User: The target is a YdhG-like domain-containing protein from Aliicoccus persicus.

Target sequence: MDINEYLDGYSETQQAFVQEIFDWISEKYPQLKQEVKWNQPMYTHEGTYIIAFSLSKAHMSVSPEFKGMDVFKDKIEAAGYTHSKMLFRIKYTDKVDYDLLSEMIEFNIEDKAGYTKFWRG

Starting nanobody, numbered sequentially along the chain: QVQLAESGGGLVQAGGSLRLSCAASGRTSSLSKMGWFRQAPGKERDFVAGILIRFGVLYYADSVKGRFTITRDNYKNTLYLQMDSLKPEDTAVYYCKGTLRNLGSYGPDYVWGQGTLVTVSS

Predicted starting complex, target first:
């Protein structure tokens, strides 16, 4: 499944919201590869997981892997996003905190530099 | 380019302590990680401890948790390894390693220091 097939199942509003974020990631981080794995859009770097997304009716779920969730928990809460252990949620009506997304992406790129496994493990 | 210089190695009795230093010079703003590795005779270099500099995240090998502590002096660009409760199996050449912030670039991603010998006698 490619990203266009994934997005076809969602409303125009949901598609526009998500596409703006994905365009921003691809433009700022051209070294990342956009993939769809396990029915989730994600970005990878040199074969490692960096950040993944999942759409629902009211929000986009975001996962920077469990270590990213742990390191950024306070900033996620300060941004007003609900979260679980493995993901946080940005409502389609929320303001997107692009600085937070940048820190998460850059954290995983830097922390996983030289990693050979997809997951931290 | 970045250069790393280790110091502080020496001979110490089991149960004793040593403090290693790794001074970074040059384009130190390009460093994303600094860490310590060690190589006993006839063995591969093993990870000891490290820091992800920008985010302050610390890592320790299981064999040194609770005995070794890393700290960093941002003003001097120096990483320290405080080694307490030393054991004969800690005997090795200790190397400082720097990982360079090299997003999307190909080429050398790492720099090593010259090493400093730690000998722990029983």
């Amino acid at each position: 499944m490619d990203i266009n097939e994934y997005l076809d199942g969602y409303s125009e509003t949901q598609q526009a919201f998500v596409q703006e974020i994905f365009d921003w990631i691809s433009e700022k981080y051209p070294q990342l590869k956009q993939e769809v794995k396990w029915n989730q859009p994600m970005y990878t770097h040199e074969g490692t997981y960096i950040i993944a997304f999942s759409l629902s009716k009211a929000h986009m779920s975001v996962s920077p892997e469990f270590k990213g969730m742990d390191v950024f928990k306070d900033k996620i809460e300060a941004a007003g996003y609900t979260h679980s252990k493995m993901l946080f949620r940005i409502k389609y009506t929320d303001k997107v905190d692009y600085d937070l997304l940048s820190e998460m992406i850059e954290f995983n790129i830097e922390d996983k530099a030289g990693y050979t496994k997809f997951w931290r493990g | 380019q970045v250069q790393l210089a280790e110091s502080g190695g020496g001979l110490v009795q089991a149960g004793g302590s040593l403090r290693l230093s790794c001074a970074a010079s040059g384009r130190t703003s390009s460093l994303s990680k600094m860490g310590w590795f060690r190589q006993a005779p006839g063995k591969e270099r093993d990870f000891v401890a490290g820091i992800l500099i920008r985010f302050g995240v610390l890592y320790y090998a299981d064999s040194v948790k609770g005995r070794f502590t890393i700290t960093r002096d941002n003003y001097k660009n120096t990483l320290y390894l405080q080694m307490d409760s030393l054991k004969p199996e800690d005997t090795a050449v200790y190397y400082c390693k720097g990982t360079l912030r090299n997003l999307g670039s190909y080429g050398p991603d790492y720099v090593w220091g010259q090493g400093t010998l730690v000998t722990v006698s029983s």

Advisor: Every structure and outcome here reflects a computed view of the interface, with nothing measured in a lab.

User: Is the binder's Y59M variant worth pursuing for binding?

Advisor: No, it is predicted to bind worse. Y59, in CDR2, lies against the target's K67 and D111 and hydrogen-bonds to both. With methionine, the binder cannot be placed reliably. The ring and its hydroxyl go together, so either loss could be responsible.

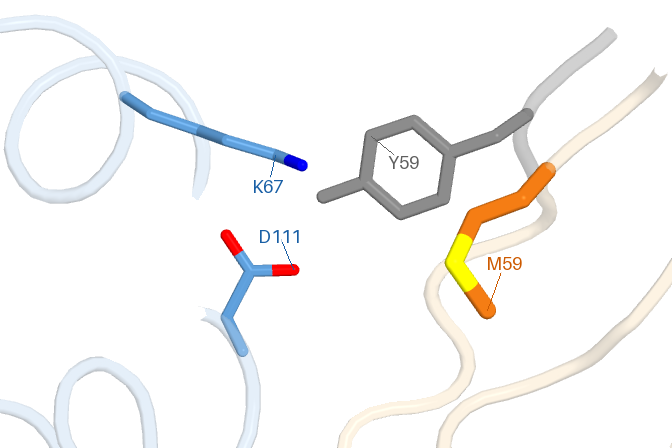
Y59M near the target's K67 and D111, with the old side chain gray, the new one orange and target residues blue. The close-ups each come from a single predicted structure, whose polar contacts are dashed; the description keeps to bonds found in a majority of the models.

User: If you tried L52K, what outcome would you anticipate?

Advisor: A predicted decline. L52 in CDR2 rests against the target's F107, E110 and D111, while the lysine variant has no dependable pose. Despite the nearby acids, this spot probably suits a nonpolar side chain that can cover F107.

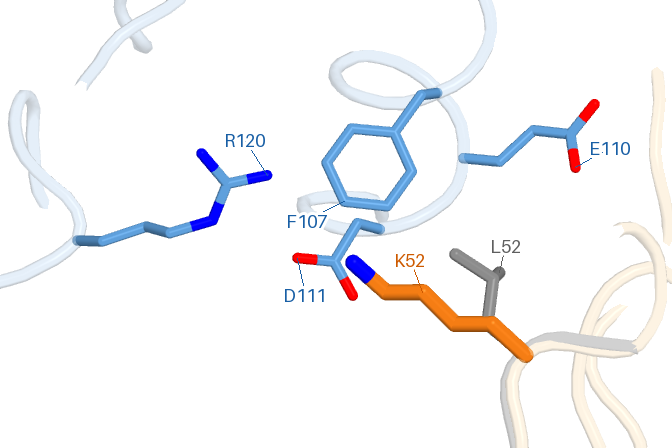
L52K laid onto the earlier pose, with the target's F107, E110, D111 and R120.

User: Is S32R predicted to bind more strongly?

Advisor: No, it appears to bind more weakly. S32 in CDR1 only grazes the target's E110. Arginine could in principle pair with that acid, but the binder's placement becomes uncertain, perhaps because there is too little room.

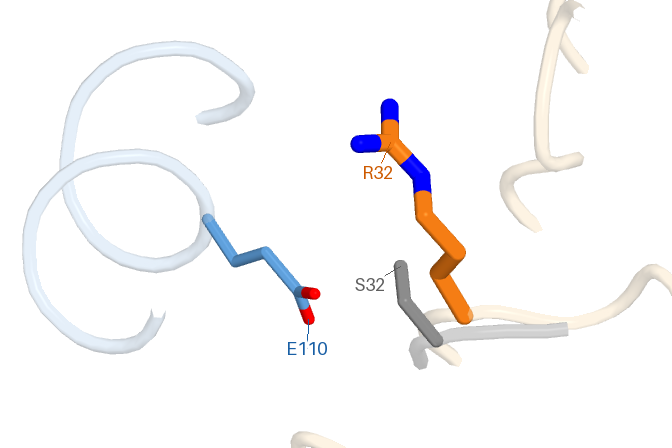
S32R beside the target's E110.

User: Does the variant with G56N and G104Q bind less or more avidly than the starting design?

Advisor: More avidly, by prediction, and it becomes the current lead. Neither position 56 in CDR2 nor 104 in CDR3 touches the target consistently, before or after, so contacts don't explain the gain. Replacing glycines may steady the loops, but neither mutation can be credited alone.

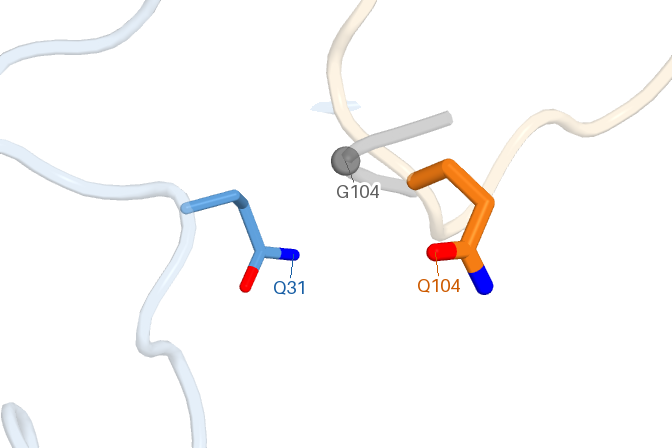
G104Q with the target's Q31.

User: Is R54S worth pursuing on that lead?

Advisor: No, predicted binding is far worse. R54 in CDR2 forms salt bridges with the target's E106 and E110, a helical turn apart. Serine has neither the charge nor the reach for that, and no reliable pose emerges, suggesting that the arginine is an anchor.

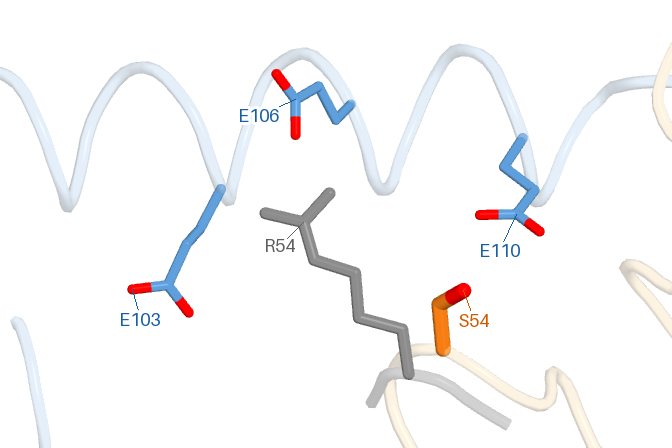
R54S with the target's E103, E106 and E110.

User: What would you expect from G107S in the binder?

Advisor: A predicted improvement, making this the current lead. The CDR3 glycine's backbone hydrogen-bonds to the target's E46, whereas serine makes no lasting contact. However, the binder's neighboring Y106 now meets the target's H45, so the benefit may come indirectly from a change in loop shape.

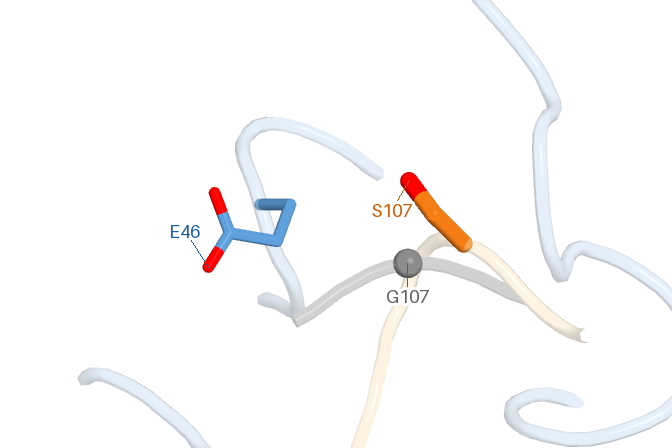
G107S with the target's E46.

User: Is F55D predicted to strengthen binding?

Advisor: No, it appears to weaken it greatly. F55 in CDR2 nestles against the target's F72, E106 and F107, and with aspartate the pose is unresolved. The mutation strips a ring from an aromatic patch and puts negative charge near target glutamates, both plausibly costly.

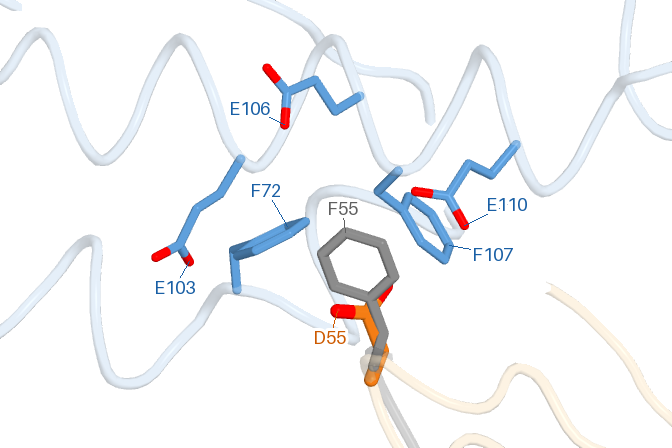
F55D laid onto the earlier pose, with the target's F72, E103, E106, F107 and E110.

User: Does Y59F bind less or more avidly than the current lead?

Advisor: Less avidly, according to the prediction. Phenylalanine keeps tyrosine's contact with the target's K67 but loses the hydrogen bond to D111. Since methionine also lacks the hydroxyl and also fares worse, that bond looks like the reason tyrosine suits this position.

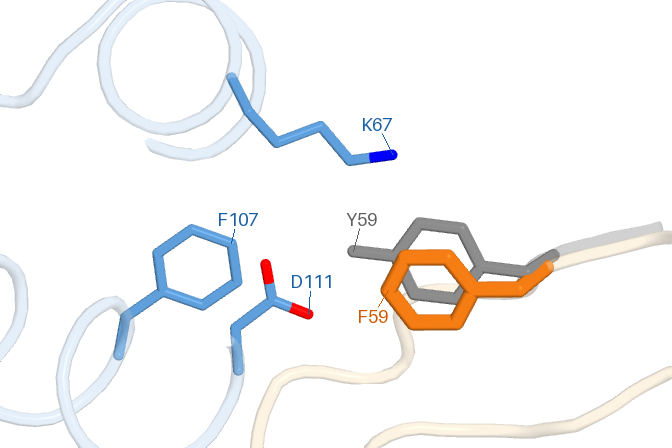
Y59F with the target's K67, F107 and D111.

User: Is Q104N worth pursuing?

Advisor: Not for binding, which is predicted to be about the same, so Q104 stays. In the current lead, glutamine just brushes the target's Q31 and H45, and the shorter asparagine brushes only Q31. Such peripheral contacts seem to count for little.

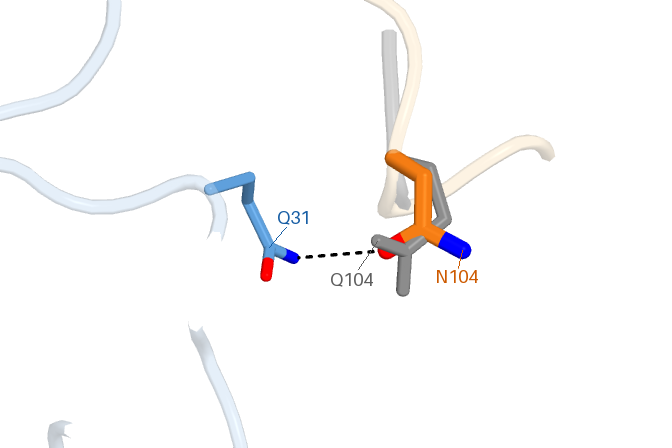
Q104N with the target's Q31.

User: What outcome would you anticipate for L103I?

Advisor: A decline in predicted binding. L103 in CDR3 lies along the target's E106, I109 and E110, and its backbone hydrogen-bonds to Q31. Isoleucine retains only the I109 contact, and the binder's R101 also loses its packing against E110. Branching next to the backbone probably fits this helix surface less well.

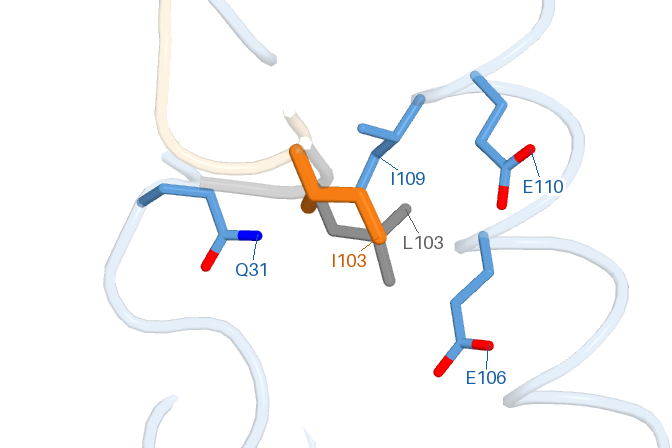
L103I with the target's Q31, E106, I109 and E110.

User: Is L52K predicted to bind more strongly when made on the current lead?

Advisor: No, it appears to bind far more weakly. Leucine still covers the target's F107, E110 and D111, and lysine again leaves the placement in doubt. A loss in both backgrounds supports the idea that a charge is unwelcome here.

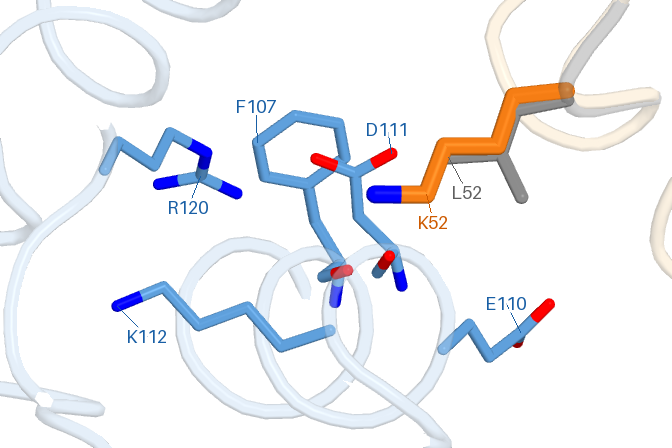
L52K laid onto the earlier pose, with the target's F107, E110, D111, K112 and R120.

User: Does L103I together with Y106I bind less or more avidly than the current lead?

Advisor: Less avidly, as modelled. The binder's Y106, in CDR3, touches the target's H45, E46, T48, G114 and Y115, hydrogen-bonding to the backbones of the last two. Isoleucine there keeps only E46. I103 holds on to the target's Q31 and E110 but loses E106 and I109. New contacts, from the binder's K33 to the target's F118 and W119 and from its F47 to F118, evidently don't compensate. L103I is unfavorable alone, so the share of Y106I is unclear.

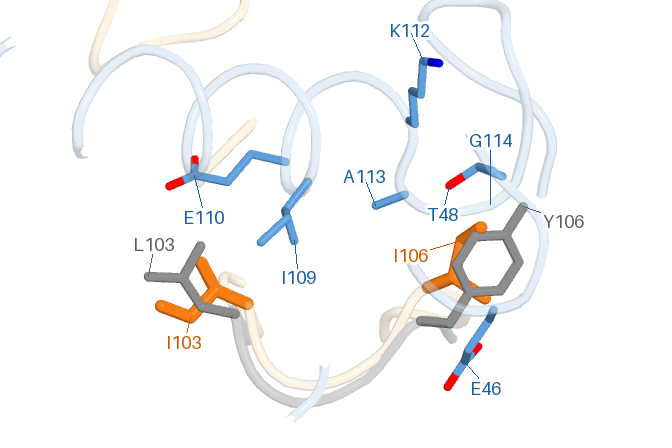
Y106I and L103I with the target's E46, T48, I109, E110, K112, A113 and G114.

User: Is Y106L worth pursuing by itself?

Advisor: Yes, it is predicted to bind far better and becomes the current lead. Leucine gives up the target's T48 and Y115, keeps H45, E46 and the backbone hydrogen bond with G114, and newly reaches I109 and K112. Its backbone also bonds to E46. Nearby, the binder's Q104 backbone gains a hydrogen bond to the target's H45, and S105 gains one to E46.

The smaller side chain seems to seat CDR3 more snugly. That apparently outweighs the contacts lost between the binder's V57, Y59 and L103 and the target's V71, K67 and I109, respectively.

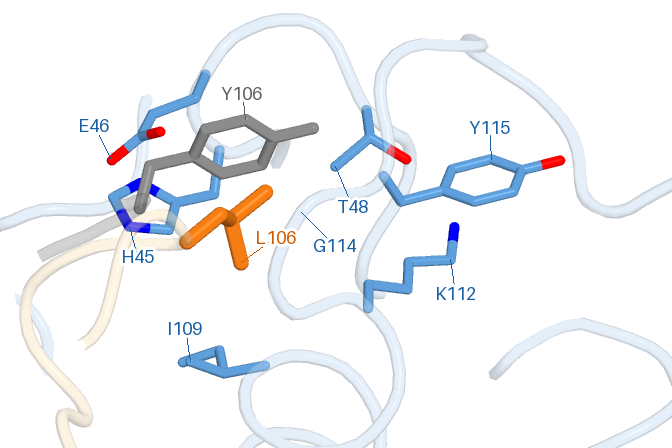
Y106L with the target's H45, E46, T48, I109, K112, G114 and Y115.

User: If you tried S105T, what would you expect?

Advisor: A large predicted decline. S105 in CDR3 hydrogen-bonds to the target's E46, but threonine merely skims Q31 and H45, and the pose shifts. The binder's S32 loses its hydrogen bond to E110, and L103 loses the target's Q31 and E106. In exchange, the binder's Q104 and L106 meet Q31 and its Y59 regains K67. The extra methyl group may not fit where serine sits.

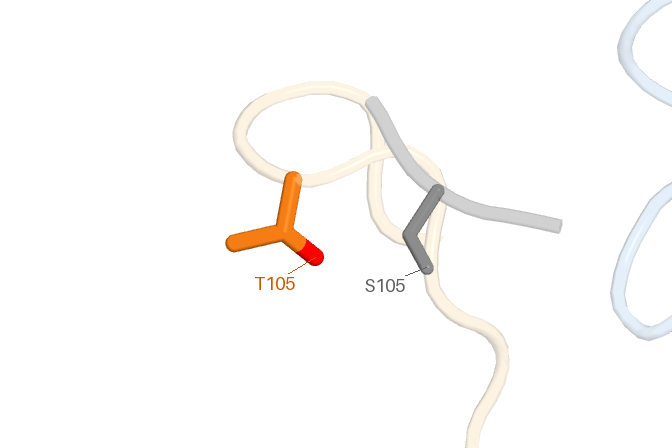
S105T with the old binder laid onto the new pose and no target residue near enough to draw.

User: Is R54S combined with L106V predicted to bind more strongly?

Advisor: No, it appears far weaker. The mutations replace the arginine that pairs with the target's E106 and E110 and shorten the leucine that sits among H45, E46, I109 and K112. No trustworthy pose results. R54S alone already brings a large predicted loss, so this says little about valine.

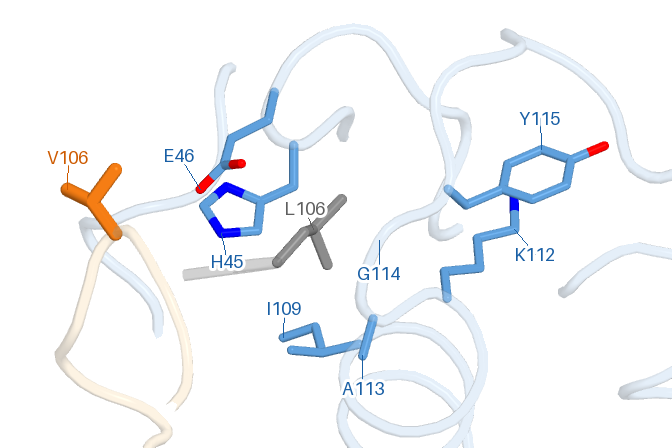
L106V laid onto the earlier pose, with the target's H45, E46, I109, K112, A113, G114 and Y115.

User: Which design is best overall?

Advisor: The one carrying G56N, G104Q, Y106L and G107S. It is predicted to bind far better than the starting design, with a confidently modelled interface.

Its sequence: QVQLAESGGGLVQAGGSLRLSCAASGRTSSLSKMGWFRQAPGKERDFVAGILIRFNVLYYADSVKGRFTITRDNYKNTLYLQMDSLKPEDTAVYYCKGTLRNLQSLSPDYVWGQGTLVTVSS

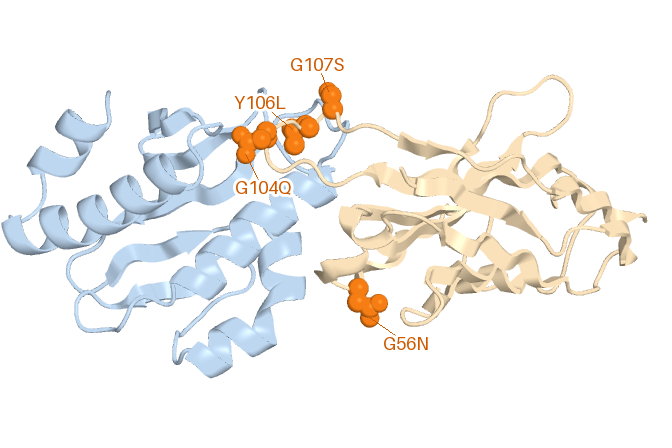
The whole final complex, with the target pale blue, the binder pale orange and side chains that differ from the start as orange spheres.

User: What does this target want from a binder?

Advisor: The predictions favor a mix of positive charge and nonpolar cover along the target's acidic helix. The binder's R54 pairs with the target's E106 and E110, while L52 and F55 cover the surface around F107. The binder's Y59 needs its hydroxyl for D111, and its small S32 hydrogen-bonds to E110. The binder's R101 also pairs with E110 and its K33 bonds to D111's backbone, though neither is tested by mutation.

In CDR3, the predictions favor leucine at 103 against the helix, serine at 105 for the target's E46, and leucine at 106 among the target's H45, E46, I109 and K112. Serine beats glycine at 107, probably indirectly, and glutamine and asparagine do about equally well at 104.

On the same computed evidence, avoid lysine at 52, aspartate at 55, arginine at 32, and losing the charge at 54 or the hydroxyl at 59. Avoid isoleucine at 103 and threonine at 105 too, since even those similar side chains, branched next to the backbone, weaken predicted binding.